# A minibinder against a Burkholderiales thioesterase domain-containing protein

A cysteine on an exposed strand marks the middle of this site, offering a binder both backbone hydrogen bonding and a small hydrophobic side chain. It belongs to the target, a thioesterase domain-containing protein from Burkholderiales. All structures and effects described here are predictions from a model, untested by experiment.

Target sequence: MASLGDLYCRREGDAITIAMRMADQHTNMRGIVHGGMLASLADSALGLGLTMSCEGRNSFVTVNLGSDFLDAARPGDWVEAHVRIGRIGARVAFAECDLMVGERRILRASGVFAVMKALTAAQLDAGY

Starting binder, 74 residues: SPEPFFPLKELMSFGRQAATYPREEAERMIVRKAHELAAGHPGLSPDERRRFIRENIQMLREAVEVARRERAAQ

Folding the sequences together gives this model.
């Protein structure tokens, strides 16, 4: 599967949007963007949104990603993932996004993440 | 929305660079960068320009903090 291309971001108040231009390399045999690519964009957007919202105090590991594939995307489409943070708890975080092409929603995603803290080298040496 | 997007690679690169400076200097770099970005979009109304600068300062500051924590974890 082709890698995600160049990603773009924008903040509007507390909301963050992650965007990407779809290209031919992202398509399946039918010439539409591969569902797995859209799911990967959604997962990346959720993780990035969570990380930015806590300024990197935590890292996040995907536990569950639910995706509903609502419509097709095609090469040339500018796809925007509109991220909404549900909650960042001590151990579990929740976030969701809609993938949009203009006003057309092509995918709806929700994610559950394990909340991790980065360990320093000193903490690792001490056995934390 | 007519507001421009910020390339993620450039945002993270800025964060890593600014994270090598003391917090007071990094803050000056953040503000300067936000104003430079706004100057690249002369079609913004005065209210749009103020919001754009505020939102980009927030996003740039967040990227710097992410980068500082990555450096500390190495």
């Amino acid at each position: 599967m082709a890698s995600l291309g160049d990603l773009y971001c924008r903040r509007e108040g507390d909301a963050i949007t992650i965007a990407m231009r779809m290209a031919d390399q992202h398509t399946n045999m039918r010439g539409i963007v591969h569902g797995g690519m859209l799911a990967s964009l959604a997962d990346s957007a959720l993780g990035l949104g969570l990380t930015m919202s806590c300024e990197g105090r935590n890292s996040f590991v995907t536990v569950n990603l639910g995706s509903d594939f609502l419509d097709a995307a095609r090469p040339g489409d500018w796809v925007e993932a509109h991220v909404r943070i549900g909650r960042i708890g001590a151990r579990v975080a929740f976030a969701e996004c809609d993938l949009m092409v203009g006003e057309r929603r092509i995918l709806r995603a929700s994610g559950v993440f394990a909340v991790m803290k980065a360990l320093t080298a000193a903490q690792l040496d001490a056995g934390y | 929305s007519p507001e421009p997007f910020f390339p993620l690679k450039e945002l993270m690169s800025f964060g890593r660079q600014a994270a090598t400076y003391p917090r007071e200097e990094a803050e000056r770099m953040i503000v300067r960068k936000a104003h430079e970005l706004a100057a690249g979009h002369p079609g913004l109304s005065p209210d749009e320009r103020r919001r754009f600068i505020r939102e980009n300062i927030q996003m740039l500051r967040e990227a710097v903090e992410v980068a500082r924590r990555e450096r500390a974890a190495q």

The binder lays its N-terminal loop along the strand carrying target Cys9, and its first helix begins beside target Leu7. Its third helix runs from target Arg11 and Glu12, across the helical Thr51 and Met52, to the target loop at Glu55 to Arg57.

## The leucines of the first helix

With L8S, computed binding falls far below that of the starting design. Binder Leu8 makes a main-chain hydrogen bond with target Leu7 and nestles against target Leu7 and Leu48. Serine could offer the same backbone, yet the model cannot place this mutant reliably, which suggests that the hydrophobic side chain is needed.

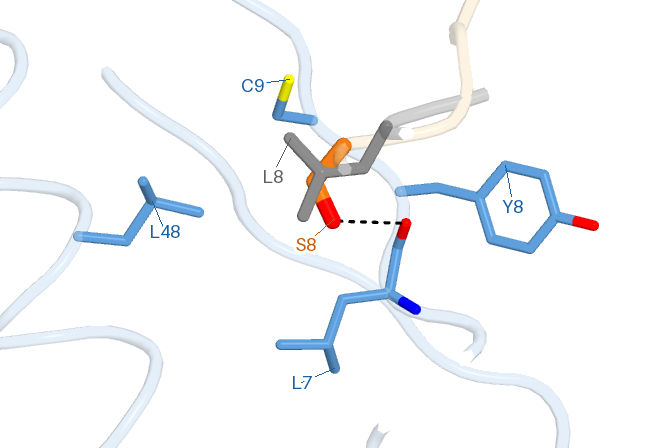
L8S near target Leu7, Tyr8, Cys9 and Leu48, with the old side chain gray, the new one orange and target residues blue. The close-ups each come from a single predicted structure, whose polar contacts are dashed; the text goes by what most predictions agree on, which may be fewer bonds.

L11Q also leaves the binder much less likely to bind, by the model. Binder Leu11 only grazes target Cys9 and Met52, but with glutamine no dependable complex emerges. Such light contacts hardly explain the loss; the leucine may help seat the first helix against the rest of the binder.

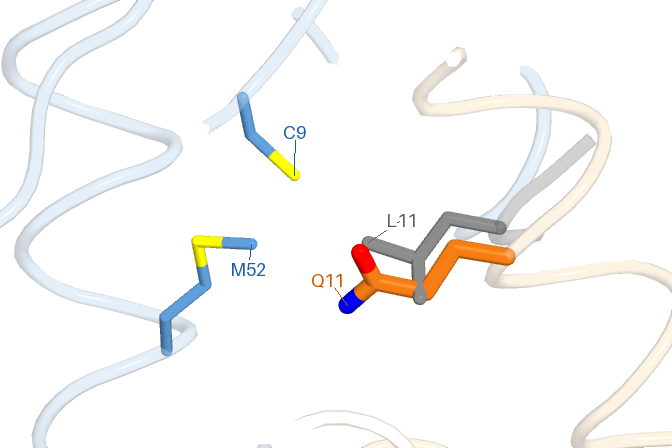
L11Q beside target Cys9 and Met52.

## The far end of the third helix

The R69Q mutant scores level with the start. Binder Arg69 hydrogen-bonds to the backbone of target Glu55, but lies near the positive charge of target Arg57. Glutamine still rests on target Gly56 and Arg57 while shedding both the bond and the like charge, effects that may cancel. The edit is not kept.

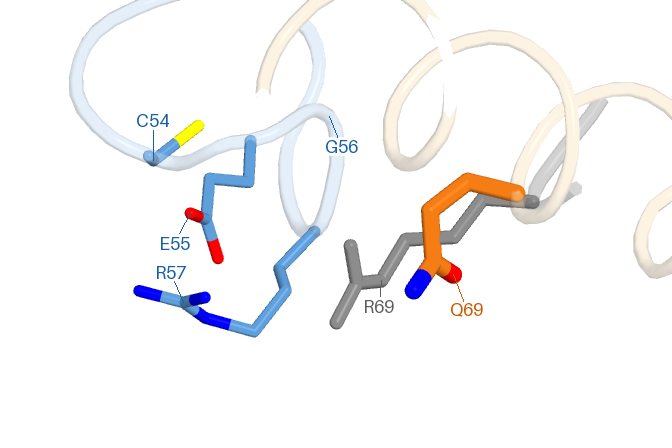
R69Q with target Cys54, Glu55, Gly56 and Arg57.

Computed binding goes down with V66K. Binder Val66 sits against target Thr51 and Glu55, whereas lysine makes only glancing contact and forms no salt bridge with the glutamate. A compact, nonpolar side chain seems to fit here better than a long, charged one.

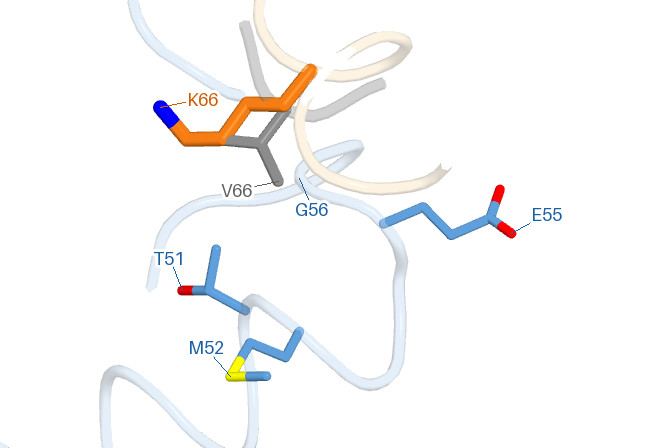
V66K facing target Thr51, Met52, Glu55 and Gly56.

## The N-terminal loop and the middle of the third helix

P7N and K9N together score far below the start. Binder Asn7 still touches target Tyr8, as the proline does, but binder Asn9 gives up the lysine's salt bridge to target Asp6. The missing charge pair, a loop no longer stiffened by proline, or both could be responsible.

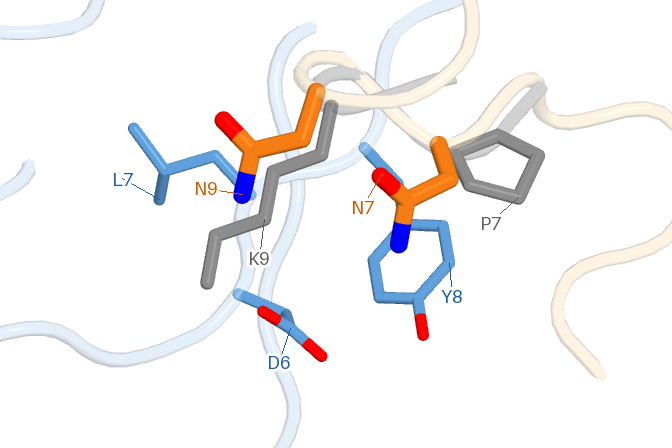
P7N and K9N alongside target Asp6, Leu7 and Tyr8.

S1N leaves computed binding essentially unchanged and is not carried forward. Binder Ser1 merely brushes target Arg10, and asparagine finds no lasting partner, as one might expect at a loose chain end.

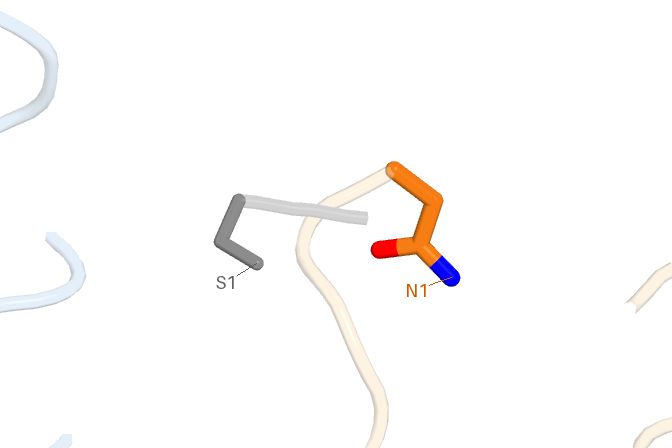
S1N with the old binder laid onto the new pose, and no target residue near enough to draw.

The pair E62H and R69Q is far less likely to bind than the start, by the model. Binder His62 touches target Thr51 and Met52 and hydrogen-bonds to target Glu55, but lacks the glutamate's salt bridge to target Arg11; binder Gln69 scarcely reaches the target. Since R69Q alone is neutral, suspicion falls on the histidine, perhaps its bulky ring, or on the combination.

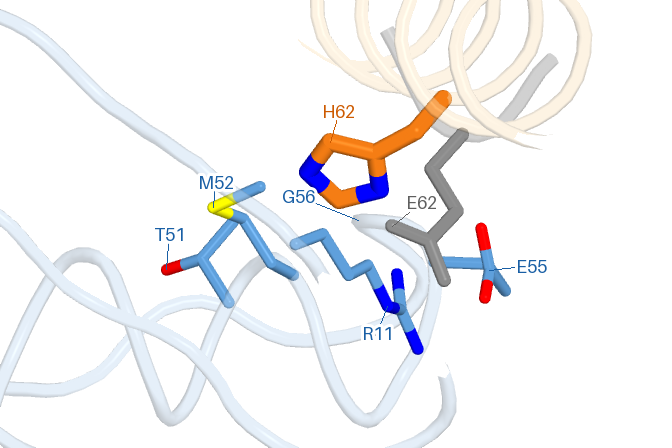
E62H among target Arg11, Thr51, Met52, Glu55 and Gly56.

Combining F6Y with P7N sends computed binding sharply down. Binder residue 6 keeps its backbone bond to target Cys9, and residue 7 stays against target Tyr8, so the contacts offer no explanation. Both mutants containing P7N fare badly, but neither isolates it.

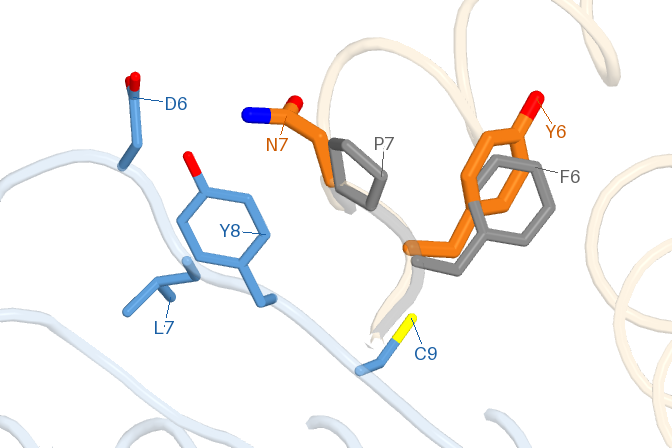
F6Y and P7N along target Asp6 to Cys9.

F6T with Q58N scores above the start and becomes the best design so far. Binder Thr6 retains the backbone bond to target Cys9, while Asn58 lets go of target Arg11, which the glutamine touches. Binder Leu8 gains contact with target Cys9, and binder Met59 with target Met52, although the third helix loses several contacts with target Glu55. Threonine's taste for an extended backbone may suit strand pairing, but the credit cannot be divided. Both edits are carried forward.

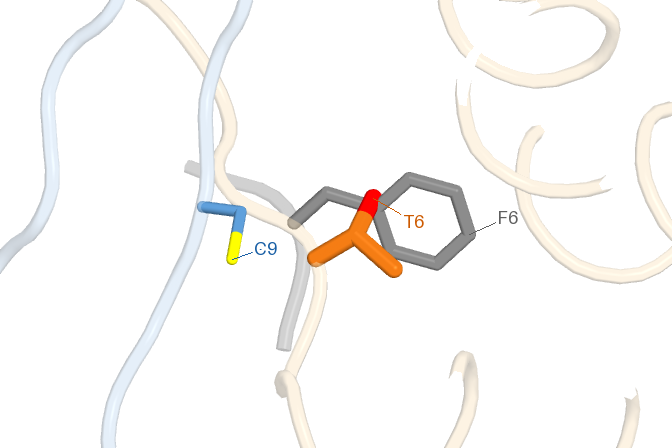
F6T next to target Cys9.

On this new background, E3N plus M59A makes no appreciable difference to computed binding, and neither is kept. Binder Asn3 removes a like charge near target Glu12 and adds hydrogen bonds with target Arg11 and Glu12, while binder Arg51 gains a salt bridge to that glutamate. Binder Ala59 loses the methionine's hold on target Arg11 and Met52, so gains may offset losses.

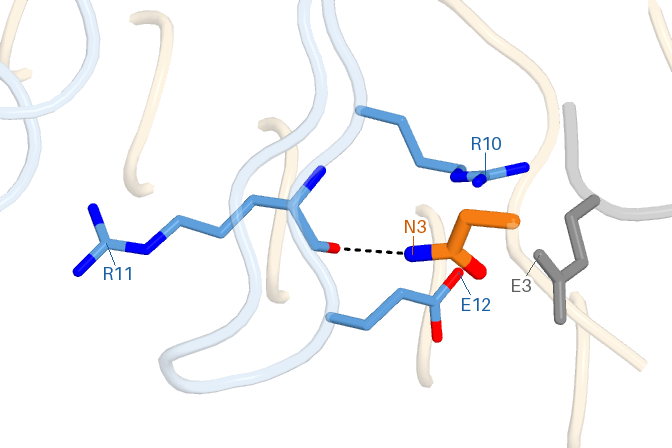
E3N by target Arg10, Arg11 and Glu12, with the old binder laid onto the new pose.

## The face and edge of the target sheet

A mutant carrying F5H and L8S scores far below the best design so far. Binder Phe5 ordinarily lies across target Tyr8, Cys9, Arg10, Thr17, Ala19, Trp78 and Glu80, with binder Leu8 against target Leu7, Cys9 and Leu48. With both replaced, the model finds no convincing arrangement. L8S alone does that to the starting design, so the histidine's effect is unknown.

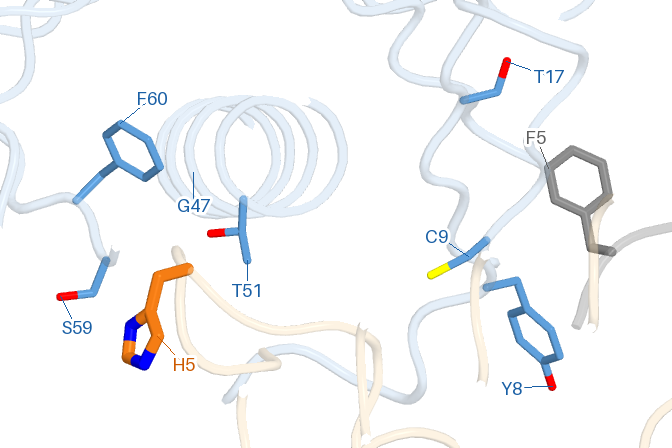
F5H laid onto the earlier design's pose, with target residues including Tyr8, Cys9 and Thr17.

F5V by itself lowers computed binding. Binder Val5 still reaches target Tyr8, Cys9 and Trp78, but not Arg10, Thr17, Ala19 or Glu80. This broad patch of sheet apparently rewards the coverage of an aromatic ring, which a small hydrophobic side chain supplies only in part.

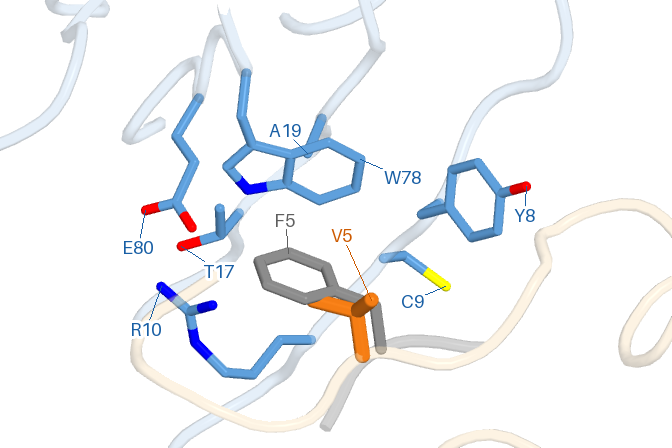
F5V over target Tyr8, Cys9, Arg10, Thr17, Ala19, Trp78 and Glu80.

By the model, T6Y with M59F is much less likely to bind than the best design so far. Binder Tyr6 keeps the backbone bond to target Cys9, but the binder sits differently, with Phe59 against target Leu48, Thr51 and Met52 instead of Arg11 and Met52. Either added ring might force the shift.

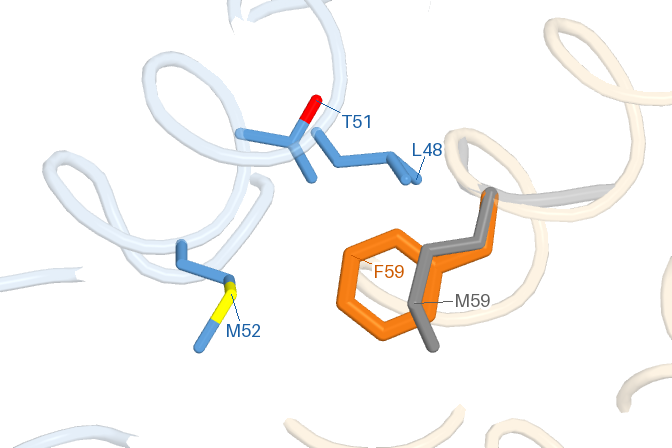
M59F near target Leu48, Thr51 and Met52, with the old binder laid onto the new pose.

Computed binding drops steeply with E55T. The binder's Glu55 lies along target Arg11 and Glu12 and hydrogen-bonds to the backbone of target Gly13. Threonine keeps only a faint contact with target Arg11, probably because it is too short to reach the turn.

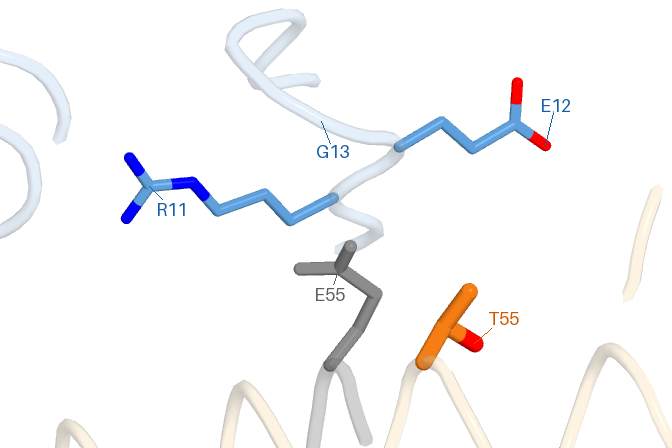
E55T opposite target Arg11, Glu12 and Gly13.

## The binder's C-terminal tip and the central contacts

A73V scores about the same as the best design so far and is left behind. Binder Ala73 skims target Leu119, whereas Val73 forms a main-chain hydrogen bond with target Tyr128. A bond between two chain ends, both probably mobile, may be worth little.

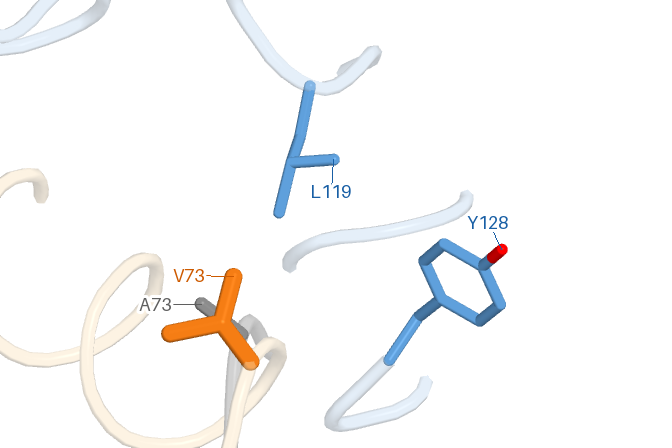
A73V with target Leu119 and Tyr128.

T6G brings a large fall in computed binding. The backbone bond from binder residue 6 to target Cys9 survives, but the binder adopts another pose. Every residue tried here makes that bond, so it is not sufficient; threonine may restrain a loop that glycine leaves too flexible.

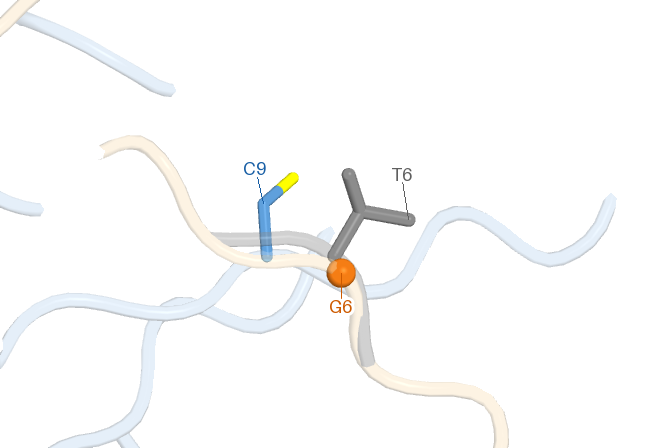
T6G beside target Cys9.

The E62A mutant is more likely to bind, by the model, and takes over as the best design so far. Binder Ala62 gives up the salt bridge to target Arg11 and the contact with Met52, but stays against target Glu55; binder Ala72 gains contact with target Tyr128. A small, helix-favoring residue may let the helix settle while removing an acid near target Glu55. Size would also fit the poor showing of the mutant with histidine here.

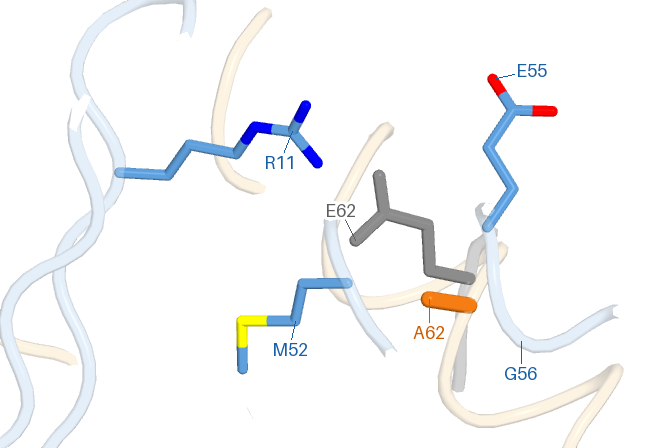
E62A among target Arg11, Met52, Glu55 and Gly56.

Adding L11G and E65A gives a mutant that scores far below the best design so far. Beforehand, binder Leu11 touches target Cys9, and binder Glu65 lies against target Gly56 and Arg57; afterwards, no reliable placement is found. Glycine removes the hydrophobic side chain and tends to weaken helices, so L11G is a plausible cause given L11Q, though E65A may contribute.

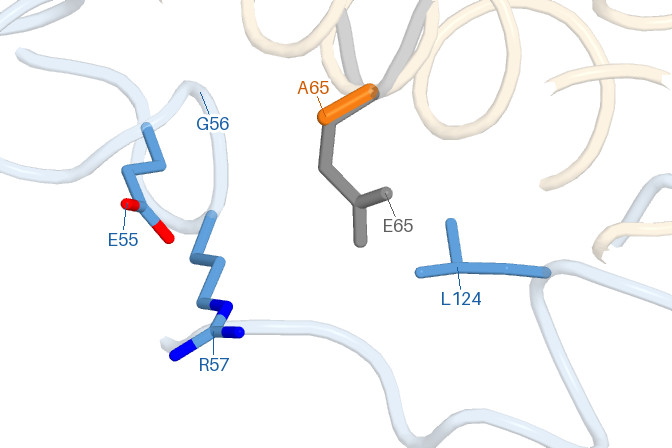
E65A laid onto the earlier design's pose, near target Glu55, Gly56, Arg57 and Leu124.

## The whole interface

The best design overall carries F6T, Q58N and E62A, and its computed binding is far above that of the start.

Final binder sequence: SPEPFTPLKELMSFGRQAATYPREEAERMIVRKAHELAAGHPGLSPDERRRFIRENINMLRAAVEVARRERAAQ

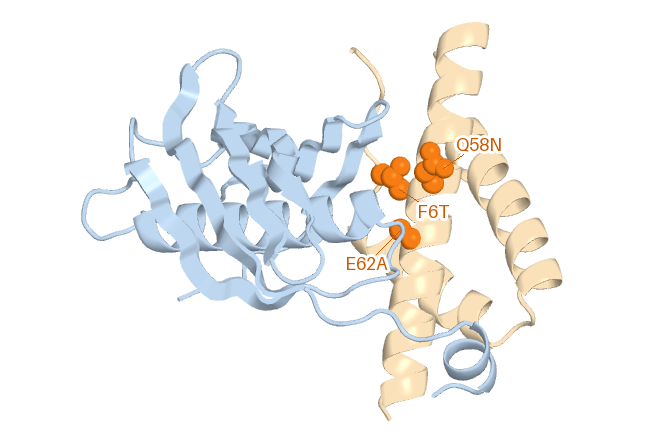
The final complex, with the target pale blue, the binder pale orange and side chains that differ from the start as orange spheres.

The predictions favor a binder that pairs its backbone with target Leu7 and Cys9 and surrounds that pairing with hydrophobic side chains: a broad ring at binder position 5, and leucines at 8 and 11. Threonine is the best-supported choice at 6, alongside Asn58. Binder Pro7 and Lys9 are prudent to retain, although neither is examined alone.

On the third helix, the predictions favor a glutamate at 55 to reach target Gly13, a small residue at 62, and valine over lysine at 66. In the final model, binder Met59 spans the target's strand and helix, while binder Arg68, Arg69 and Ala72 meet the target's C-terminal segment and binder Arg23 pairs with target Asp125. Binder positions 1, 69 and 73 tolerate the single edits tried on earlier designs.

The model disfavors polar replacements for the leucines, glycine at 6, and shorter side chains at 5 or 55. New rings at 59 or 62 and tyrosine at 6 also deserve caution, though that evidence comes only from paired edits.